# Designing a minibinder for a ribonuclease P protein

The target is the ribonuclease P protein component from Alloalcanivorax, or possibly one domain of it.

Target sequence: MVHRSALPDSPSLSFTRDQRLLGGDQFRAVFDAPDFRVSDRYILILARRNNLPQARLGLVVGRRRARRAVDRGAIKRRAREQFRLRQHALAGLDLIVLLRAPCPPDGGRSATPLLASLLDKLLAKRQQD

Starting binder: EEYDLEPNESVIKMIIRYLKFRLEVMKENDIEVDEEEYKALRKAVKKGNFTAKKVKNKRDGFILAKIRAPGGKTFVINISLLKELLDDEEE

Predicted structure:
Amino acid sequence: MVHRSALPDSPSLSFTRDQRLLGGDQFRAVFDAPDFRVSDRYILILARRNNLPQARLGLVVGRRRARRAVDRGAIKRRAREQFRLRQHALAGLDLIVLLRAPCPPDGGRSATPLLASLLDKLLAKRQQD
Amino acid sequence: EEYDLEPNESVIKMIIRYLKFRLEVMKENDIEVDEEEYKALRKAVKKGNFTAKKVKNKRDGFILAKIRAPGGKTFVINISLLKELLDDEEE
Repeated sequence: MVHRSALPDSPSLSFTRDQRLLGGDQFRAVFDAPDFRVSDRYILILARRNNLPQARLGLVVGRRRARRAVDRGAIKRRAREQFRLRQHALAGLDLIVLLRAPCPPDGGRSATPLLASLLDKLLAKRQQD
Repeated sequence: EEYDLEPNESVIKMIIRYLKFRLEVMKENDIEVDEEEYKALRKAVKKGNFTAKKVKNKRDGFILAKIRAPGGKTFVINISLLKELLDDEEE
């Protein structure tokens, strides 16, 4: 029995632990020497080519920019969702999504359109490269 | 087109703020940290064991720092992000 509808999208777009950017060296490589950068007032996305058949995501949402843990969690969940929806298009990139300024405490709702716009802009930059 | 930047106190300060910010971000987000590496890079930068260049071959300039750590390792970092991040530091 597998047909619970709690998922917003098709099960074929799952987010697995192989798609997490948790190693120190991997994180530092993207942070120190990104191949692509897109940003707005609230969010910065850095990306670096990884020579893998998949994309990986690292999330940076700190207390200074999202004081409550529930807000940090909500923003992270929305970032994972927007990444997951684009994971095949993002293949071959390691990404860091960083909250650079405080967002409204709205459960991450305002972050979703910003994340979507920036990820689409990143993909456009990659296509030109 | 690239310009060499003098390793003056202002450039040293920028690189150290970047390294410190990166370390703090990694710790806060449970990413593996190498504090010994951080300390070695900070010391190398304070002693001027780095070169820095401003690169203008694109729309926005980049500041690249090449830091020579003990043991012959060279670390290349793009510190242009510091400007975007520091806007939050001047509260």

All structures and binding changes here are computer predictions, not laboratory measurements.

## 1. Positions 28 and 88

Problem: The starting binder is the first template, the design each variant must beat. What happens on changing its glutamate 28 to asparagine and aspartate 88 to isoleucine?

Solution: Predicted binding is about the same, so the template stays. Position 28 loses a hydrogen bond to the target's Arg63 backbone. Ile88 trades a salt bridge with target Arg65 for packing against Arg65 and Arg100, which may offset the loss.

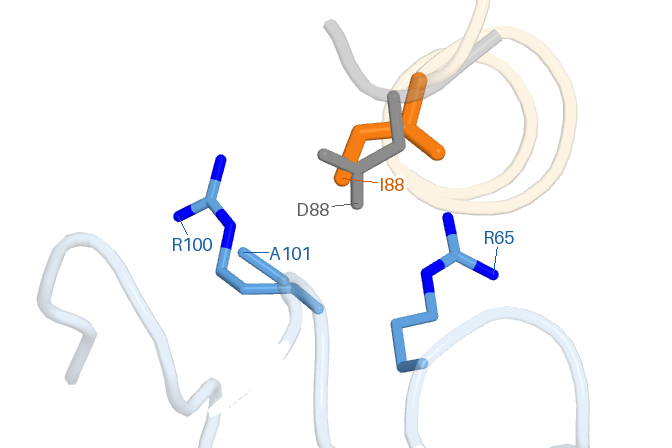
Aspartate 88 to isoleucine near Arg65 and Arg100, with the old side chain gray, the new one orange and target residues blue. Here and below, any dashes link polar atoms that lie close in one sampled model; the discussion ignores those that don't recur across predictions.

## 2. Position 85

Problem: How does leucine 85 to alanine fare?

Solution: This variant is predicted to bind better and becomes the template. Leu85, in helix 3, touches the target's Leu98; Ala85 touches both Leu98 and Phe31. The smaller side chain probably lets the binder reseat: the pose shifts, and its Glu28 gains a salt bridge with target Lys76.

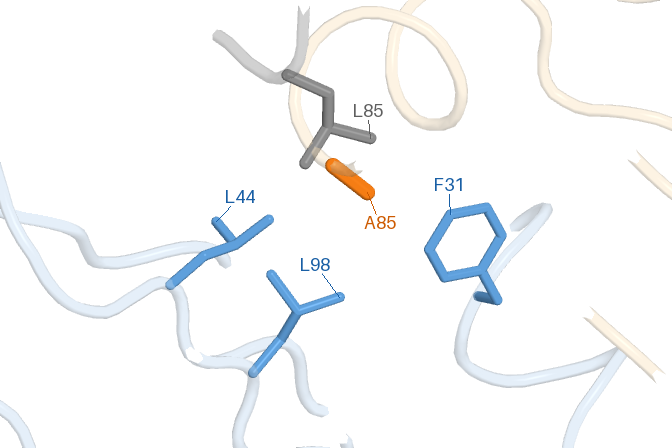
Leucine 85 to alanine beside target Phe31, Leu44 and Leu98.

## 3. Positions 25 and 26

Problem: What about valine 25 to alanine with methionine 26 to phenylalanine, both in helix 1?

Solution: The pair is predicted to bind much better and is carried forward. Met26 reaches only the target's Gly24, while the Phe26 ring also covers Phe27 and Arg28. Ala25 keeps target Phe27 but releases Val60. A broad ring plausibly suits this surface, though either substitution could drive the gain.

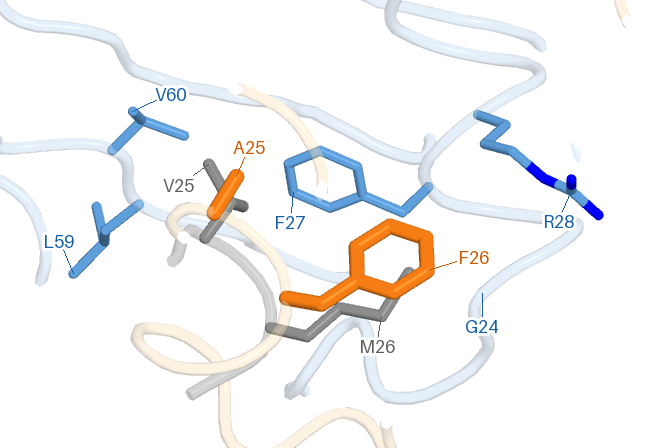
Methionine 26 to phenylalanine and valine 25 to alanine near target Gly24, Phe27, Arg28 and Val60.

## 4. Positions 59, 67 and 81

Problem: What follows from arginine 59 to lysine, isoleucine 67 to valine and leucine 81 to glutamine?

Solution: The variant is predicted to bind much worse. Leu81 lies against the target's Phe31, Pro34 and Leu46, whereas Gln81 keeps only Leu46, suggesting that a polar amide suits this greasy patch poorly. Lys59 gains a salt bridge with target Asp129, and position 67 stays off the interface.

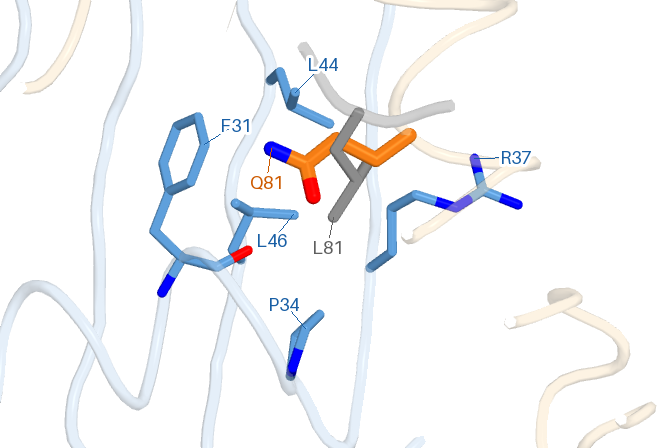
Leucine 81 to glutamine near target Phe31, Pro34 and Leu46.

## 5. Positions 21, 62 and 77

Problem: How do phenylalanine 21 to tyrosine, phenylalanine 62 to tyrosine and isoleucine 77 to methionine perform?

Solution: Together they are predicted to bind much worse. Phe21 sits among the target's Phe31, Val60 and Leu98. Tyr21 loses Val60 and hydrogen-bonds to the target's Leu99 backbone as the pose shifts, so its hydroxyl may disturb the fit. Tyr62 loses target Pro34, and position 77 remains marginal.

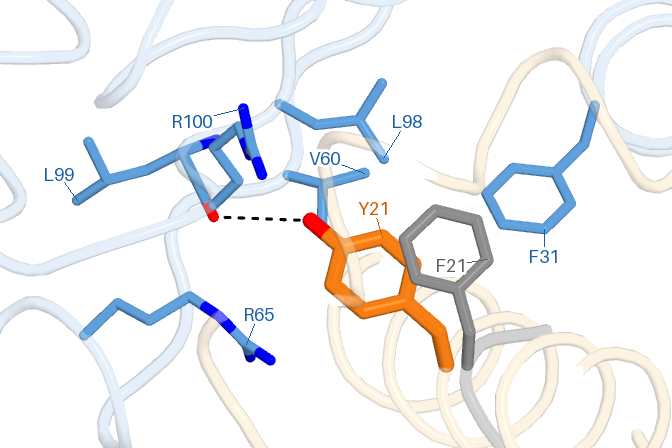
Phenylalanine 21 to tyrosine near target Phe31, Val60, Leu98 and Leu99, with the old binder laid onto the new pose.

## 6. Positions 26 and 82

Problem: What is the effect of phenylalanine 26 to leucine with leucine 82 to methionine?

Solution: This combination is predicted to bind much worse. Leu26 retains the target's Phe27 but loses Gly24 and Arg28, hinting that hydrophobicity alone cannot replace the ring. Position 82 also loses its faint contact with target Phe31.

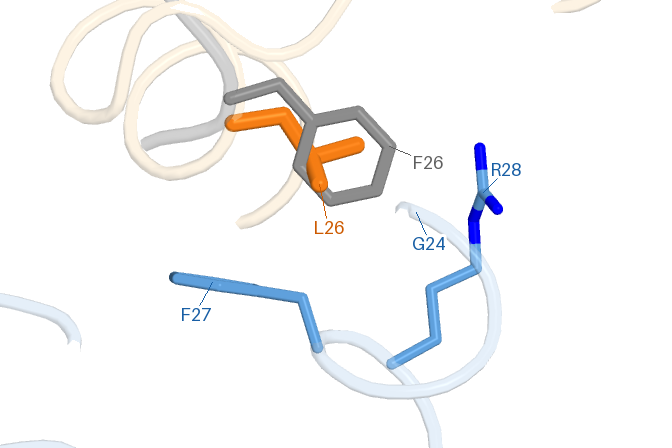
Phenylalanine 26 to leucine beside target Gly24, Phe27 and Arg28.

## 7. Positions 78, 84 and 87

Problem: What comes of asparagine 78 to histidine, glutamate 84 to glycine and aspartate 87 to tryptophan?

Solution: The result is predicted to bind much worse. Gly84 gives up glutamate's salt bridge with the target's Arg37 and hydrogen bond to Ser39, and may also loosen helix 3. His78 keeps a backbone link to target Asp32, and Trp87 reaches target Leu44, but the pose shifts and helix 1 loses several contacts.

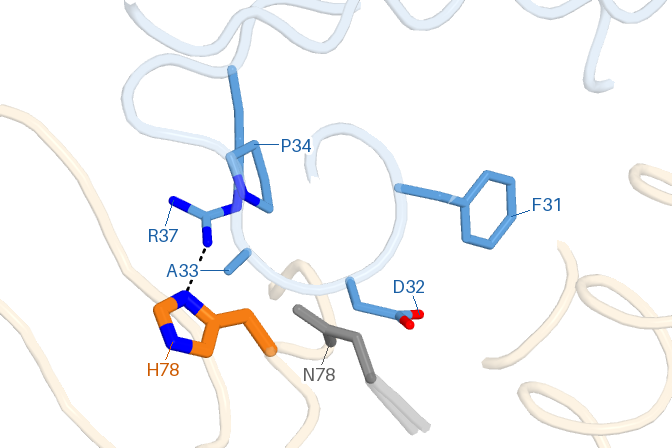
Asparagine 78 to histidine near target Asp32 and Ala33.

## 8. Positions 22, 73 and 87

Problem: What about arginine 22 to methionine, lysine 73 to proline and aspartate 87 to proline?

Solution: This variant is predicted to bind better and takes over as template. Arg22 places a positive charge near the target's Arg28. Neutral Met22 nestles against Phe27, Arg28 and Phe31, plausibly exchanging repulsion for packing. Pro87 gains contact with target Arg100, while position 73 makes no lasting contact. Their separate contributions are unknown.

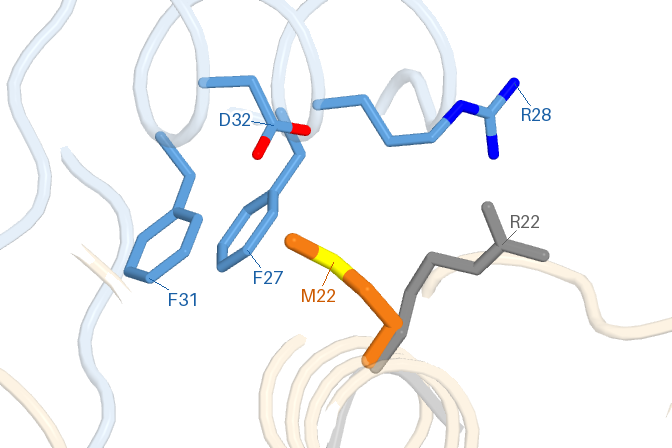
Arginine 22 to methionine near target Phe27, Arg28 and Phe31.

## 9. Position 16

Problem: Does isoleucine 16 to leucine matter?

Solution: Predicted binding is essentially unchanged, and the template stays. Neither side chain at this helix 1 position consistently touches the target.

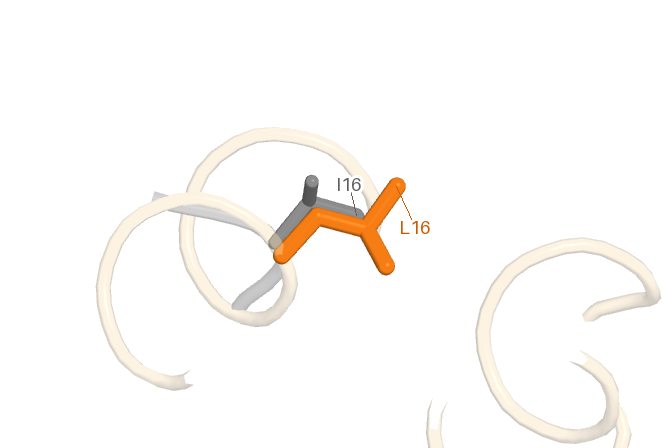
Isoleucine 16 to leucine, with no target residue close enough to draw.

## 10. Positions 26, 29 and 82

Problem: How do phenylalanine 26 to glutamine, asparagine 29 to glutamate and leucine 82 to glutamate fare?

Solution: They are predicted to bind much worse, with no reliable placement on the target. The variant removes both the Phe26 ring and Asn29, which touches the target's Gly58 and hydrogen-bonds to its Leu59 backbone. Without a trustworthy structure, the cause stays open.

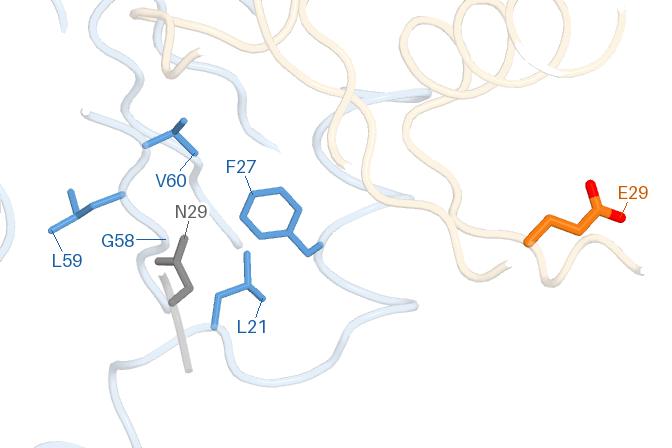
Asparagine 29 to glutamate near target Gly58 and Leu59, with the variant laid onto the earlier design's pose.

## 11. Positions 26 and 81

Problem: What happens with phenylalanine 26 to alanine and leucine 81 to glycine?

Solution: The variant is predicted to bind much worse. Ala26 only grazes the target's Phe27, and Gly81 abandons its Phe31, Pro34 and Leu46. Stripping two hydrophobic side chains probably leaves both patches underfilled.

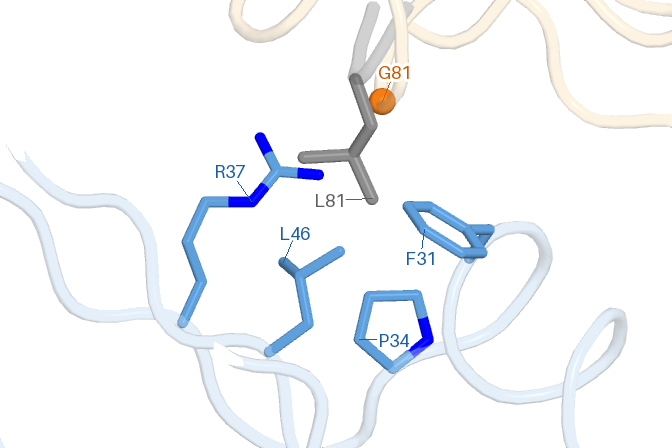
Leucine 81 to glycine near target Phe31, Pro34 and Leu46.

## 12. Positions 28, 31 and 88

Problem: What follows from glutamate 28 to lysine, isoleucine 31 to arginine and aspartate 88 to glutamate?

Solution: This set is predicted to bind much worse. Glu28 pairs with the target's Lys76 and hydrogen-bonds to its Val61 and Gly62 backbone. Lys28 loses these links and approaches target Arg72, a likely repulsion. Arg31 leaves the target's Leu22, Gly23 and Phe27 for Leu21 and Leu57. Glu88 preserves the bridge to target Arg65.

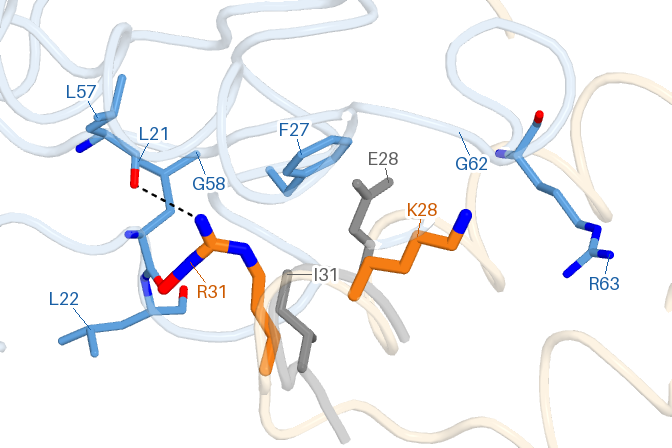
Isoleucine 31 to arginine and glutamate 28 to lysine near target Leu21, Leu22, Phe27 and Gly62.

## 13. Positions 29, 31 and 82

Problem: What about asparagine 29 to arginine, isoleucine 31 to alanine and leucine 82 to phenylalanine?

Solution: The trio is predicted to bind much worse. Arg29 bonds to the target's Leu21 backbone instead of Leu59, and Ala31 seems too short to reach target Phe27. Phe82 makes firmer contact with target Phe31, but the binder's Glu28 loses its hold on target Val60 and Val61.

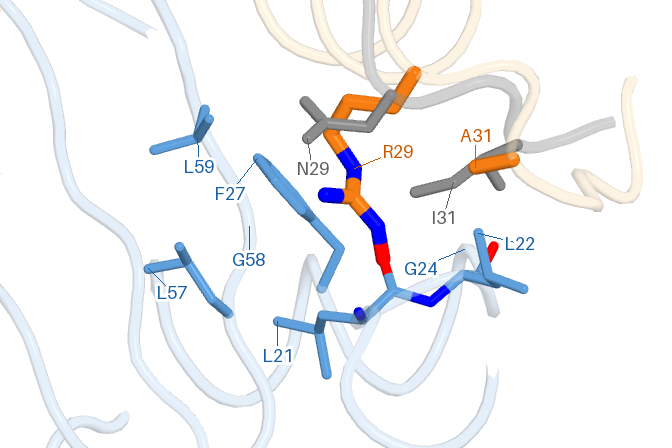
Asparagine 29 to arginine and isoleucine 31 to alanine near target Leu21, Leu22, Phe27 and Leu59.

## 14. Positions 21, 29 and 30

Problem: How do phenylalanine 21 to leucine, asparagine 29 to phenylalanine and aspartate 30 to tyrosine perform?

Solution: The variant is predicted to bind much worse and cannot be placed with confidence. It removes the Phe21 ring, the hydrogen-bonding amide of Asn29, and the charge that pairs Asp30 with the target's Arg20. Any of these could matter.

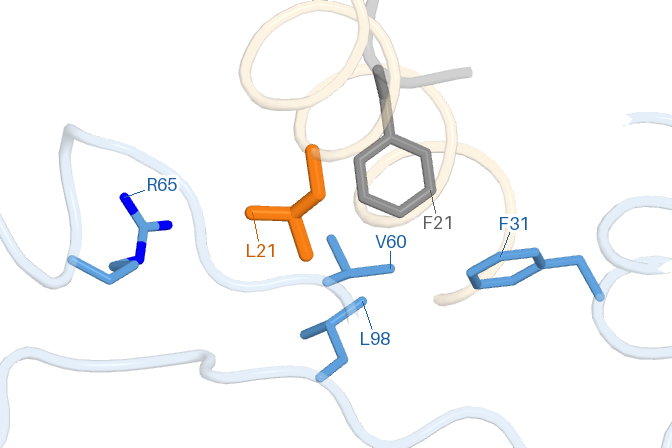
Phenylalanine 21 to leucine near target Phe31, Val60 and Leu98.

## 15. Positions 25, 26 and 62

Problem: What comes of alanine 25 to valine, phenylalanine 26 to histidine and phenylalanine 62 to arginine?

Solution: These are predicted to bind much worse. Val25 regains the target's Val60, but His26 keeps only Gly24, and Arg62 merely brushes Pro34, where Phe62 rested. Histidine's smaller, polar ring may be a poor stand-in for phenylalanine.

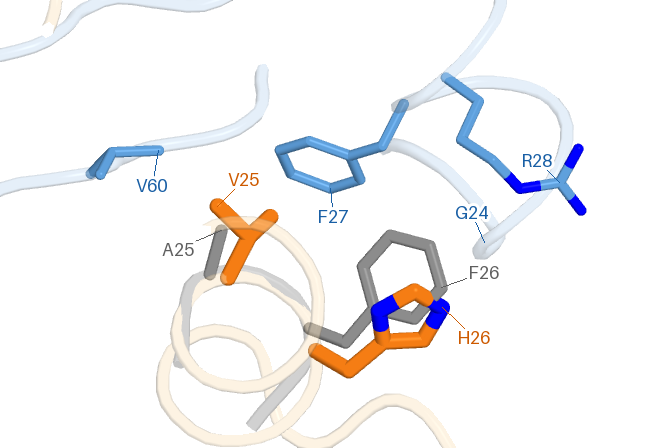
Phenylalanine 26 to histidine and alanine 25 to valine near target Gly24, Phe27, Arg28 and Val60.

## 16. Positions 18 and 31

Problem: What is the effect of tyrosine 18 to lysine with isoleucine 31 to alanine?

Solution: The pair is predicted to bind much worse. Tyr18 lies against the target's Phe31 and hydrogen-bonds to Asp32; Lys18 offers only a salt bridge to Asp32. Ala31 keeps target Leu22 but loses Gly23 and Phe27. The lost packing probably outweighs the new charge pair.

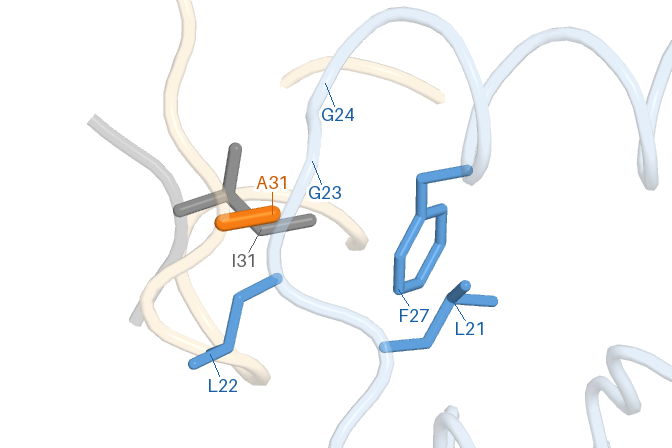
Isoleucine 31 to alanine near target Leu22, Gly23 and Phe27.

## 17. Positions 1 and 24

Problem: Do glutamate 1 to glutamine and glutamate 24 to asparagine make a difference?

Solution: The variant is predicted to bind about equally well, leaving the template in place. Neither position holds a lasting target contact, though the binder's Glu28 drops its hydrogen bond to target Gly62.

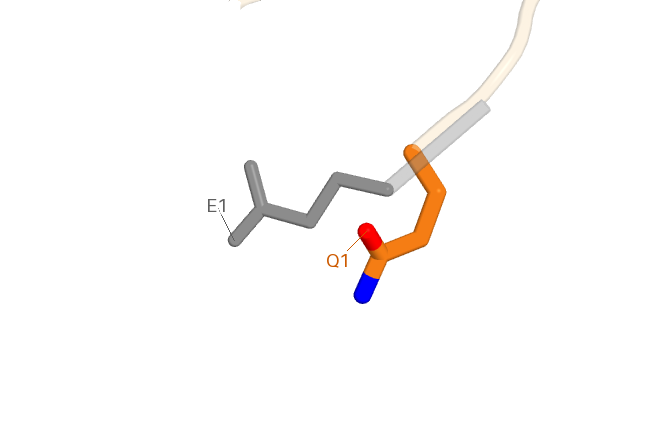
Glutamate 1 to glutamine, with no target residue near enough to draw.

## 18. Position 76

Problem: How does valine 76 to isoleucine fare?

Solution: Predicted binding hardly changes, so the template is retained. Both side chains, on strand 3, only skim the target's Asp32.

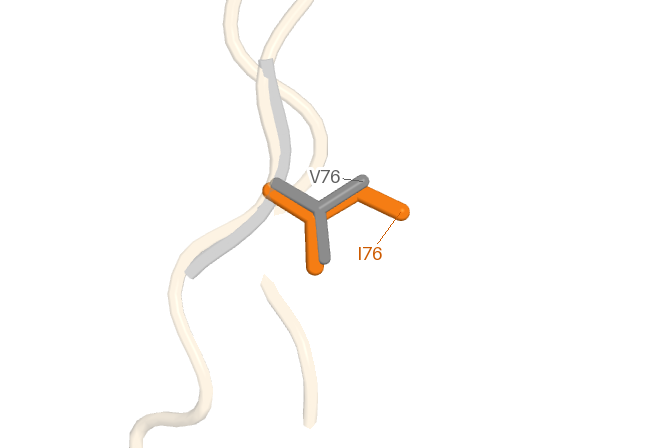
Valine 76 to isoleucine, with no target residue within drawing range.

## 19. Positions 28, 82 and 84

Problem: What happens with glutamate 28 to asparagine, leucine 82 to phenylalanine and glutamate 84 to isoleucine?

Solution: This variant is predicted to bind much worse. Asn28 keeps hydrogen bonds to the target but loses the Lys76 salt bridge. Ile84 loses the links to target Arg37 and Ser39, and Phe82 only grazes target Phe31. Position 28 accepted asparagine in variant 1, but that template lacked the Lys76 bridge, so either lost charge may matter here.

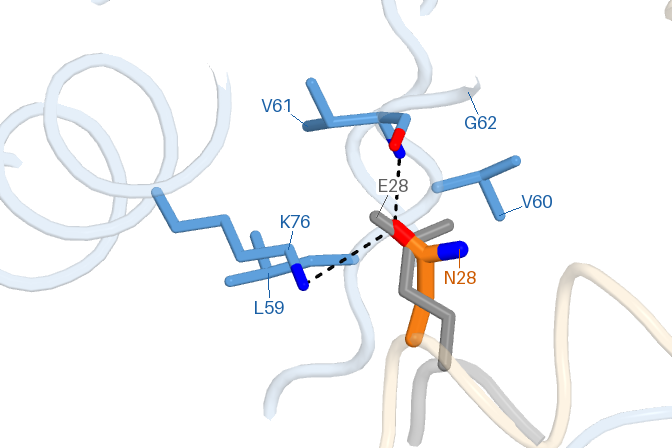
Glutamate 28 to asparagine near target Val61, Gly62 and Lys76.

## What the predictions favor

The best design is variant 8, which accumulates Met22, Ala25, Phe26, Pro73, Ala85 and Pro87. It is predicted to bind much better than the starting binder, with a confidently modelled interface.

Final binder: EEYDLEPNESVIKMIIRYLKFMLEAFKENDIEVDEEEYKALRKAVKKGNFTAKKVKNKRDGFILAKIRAPGGPTFVINISLLKEALPDEEE

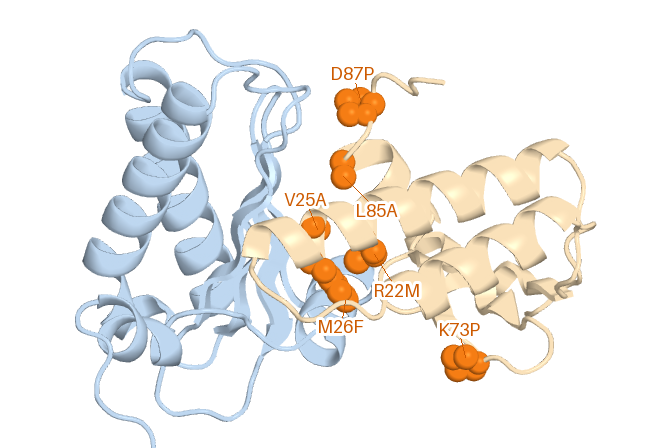
The final complex, with the target pale blue, the binder pale orange and side chains that differ from the start as orange spheres.

The predictions favor hydrophobic cover around the target's Phe27 and Phe31. The binder supplies aromatic rings at 18, 21, 26 and 62, and nonpolar chains at 22, 31 and 81. Small residues fit at 25 and 85, though alanine 85 is the only improvement tested alone.

Around this core, they favor acidic binder residues facing the target's basic ones: Glu28 with Lys76, Asp30 with Arg20, Glu84 with Arg37 and, less decisively, Asp88 with Arg65. The binder's Asn29 and Asn78 add hydrogen bonds to the target backbone.

The changes to avoid, inferred mostly from combined substitutions, are positive charge at binder positions 22 and 28, smaller or more polar residues at 21, 26, 31 and 81, and removal of Asn29 or Glu84.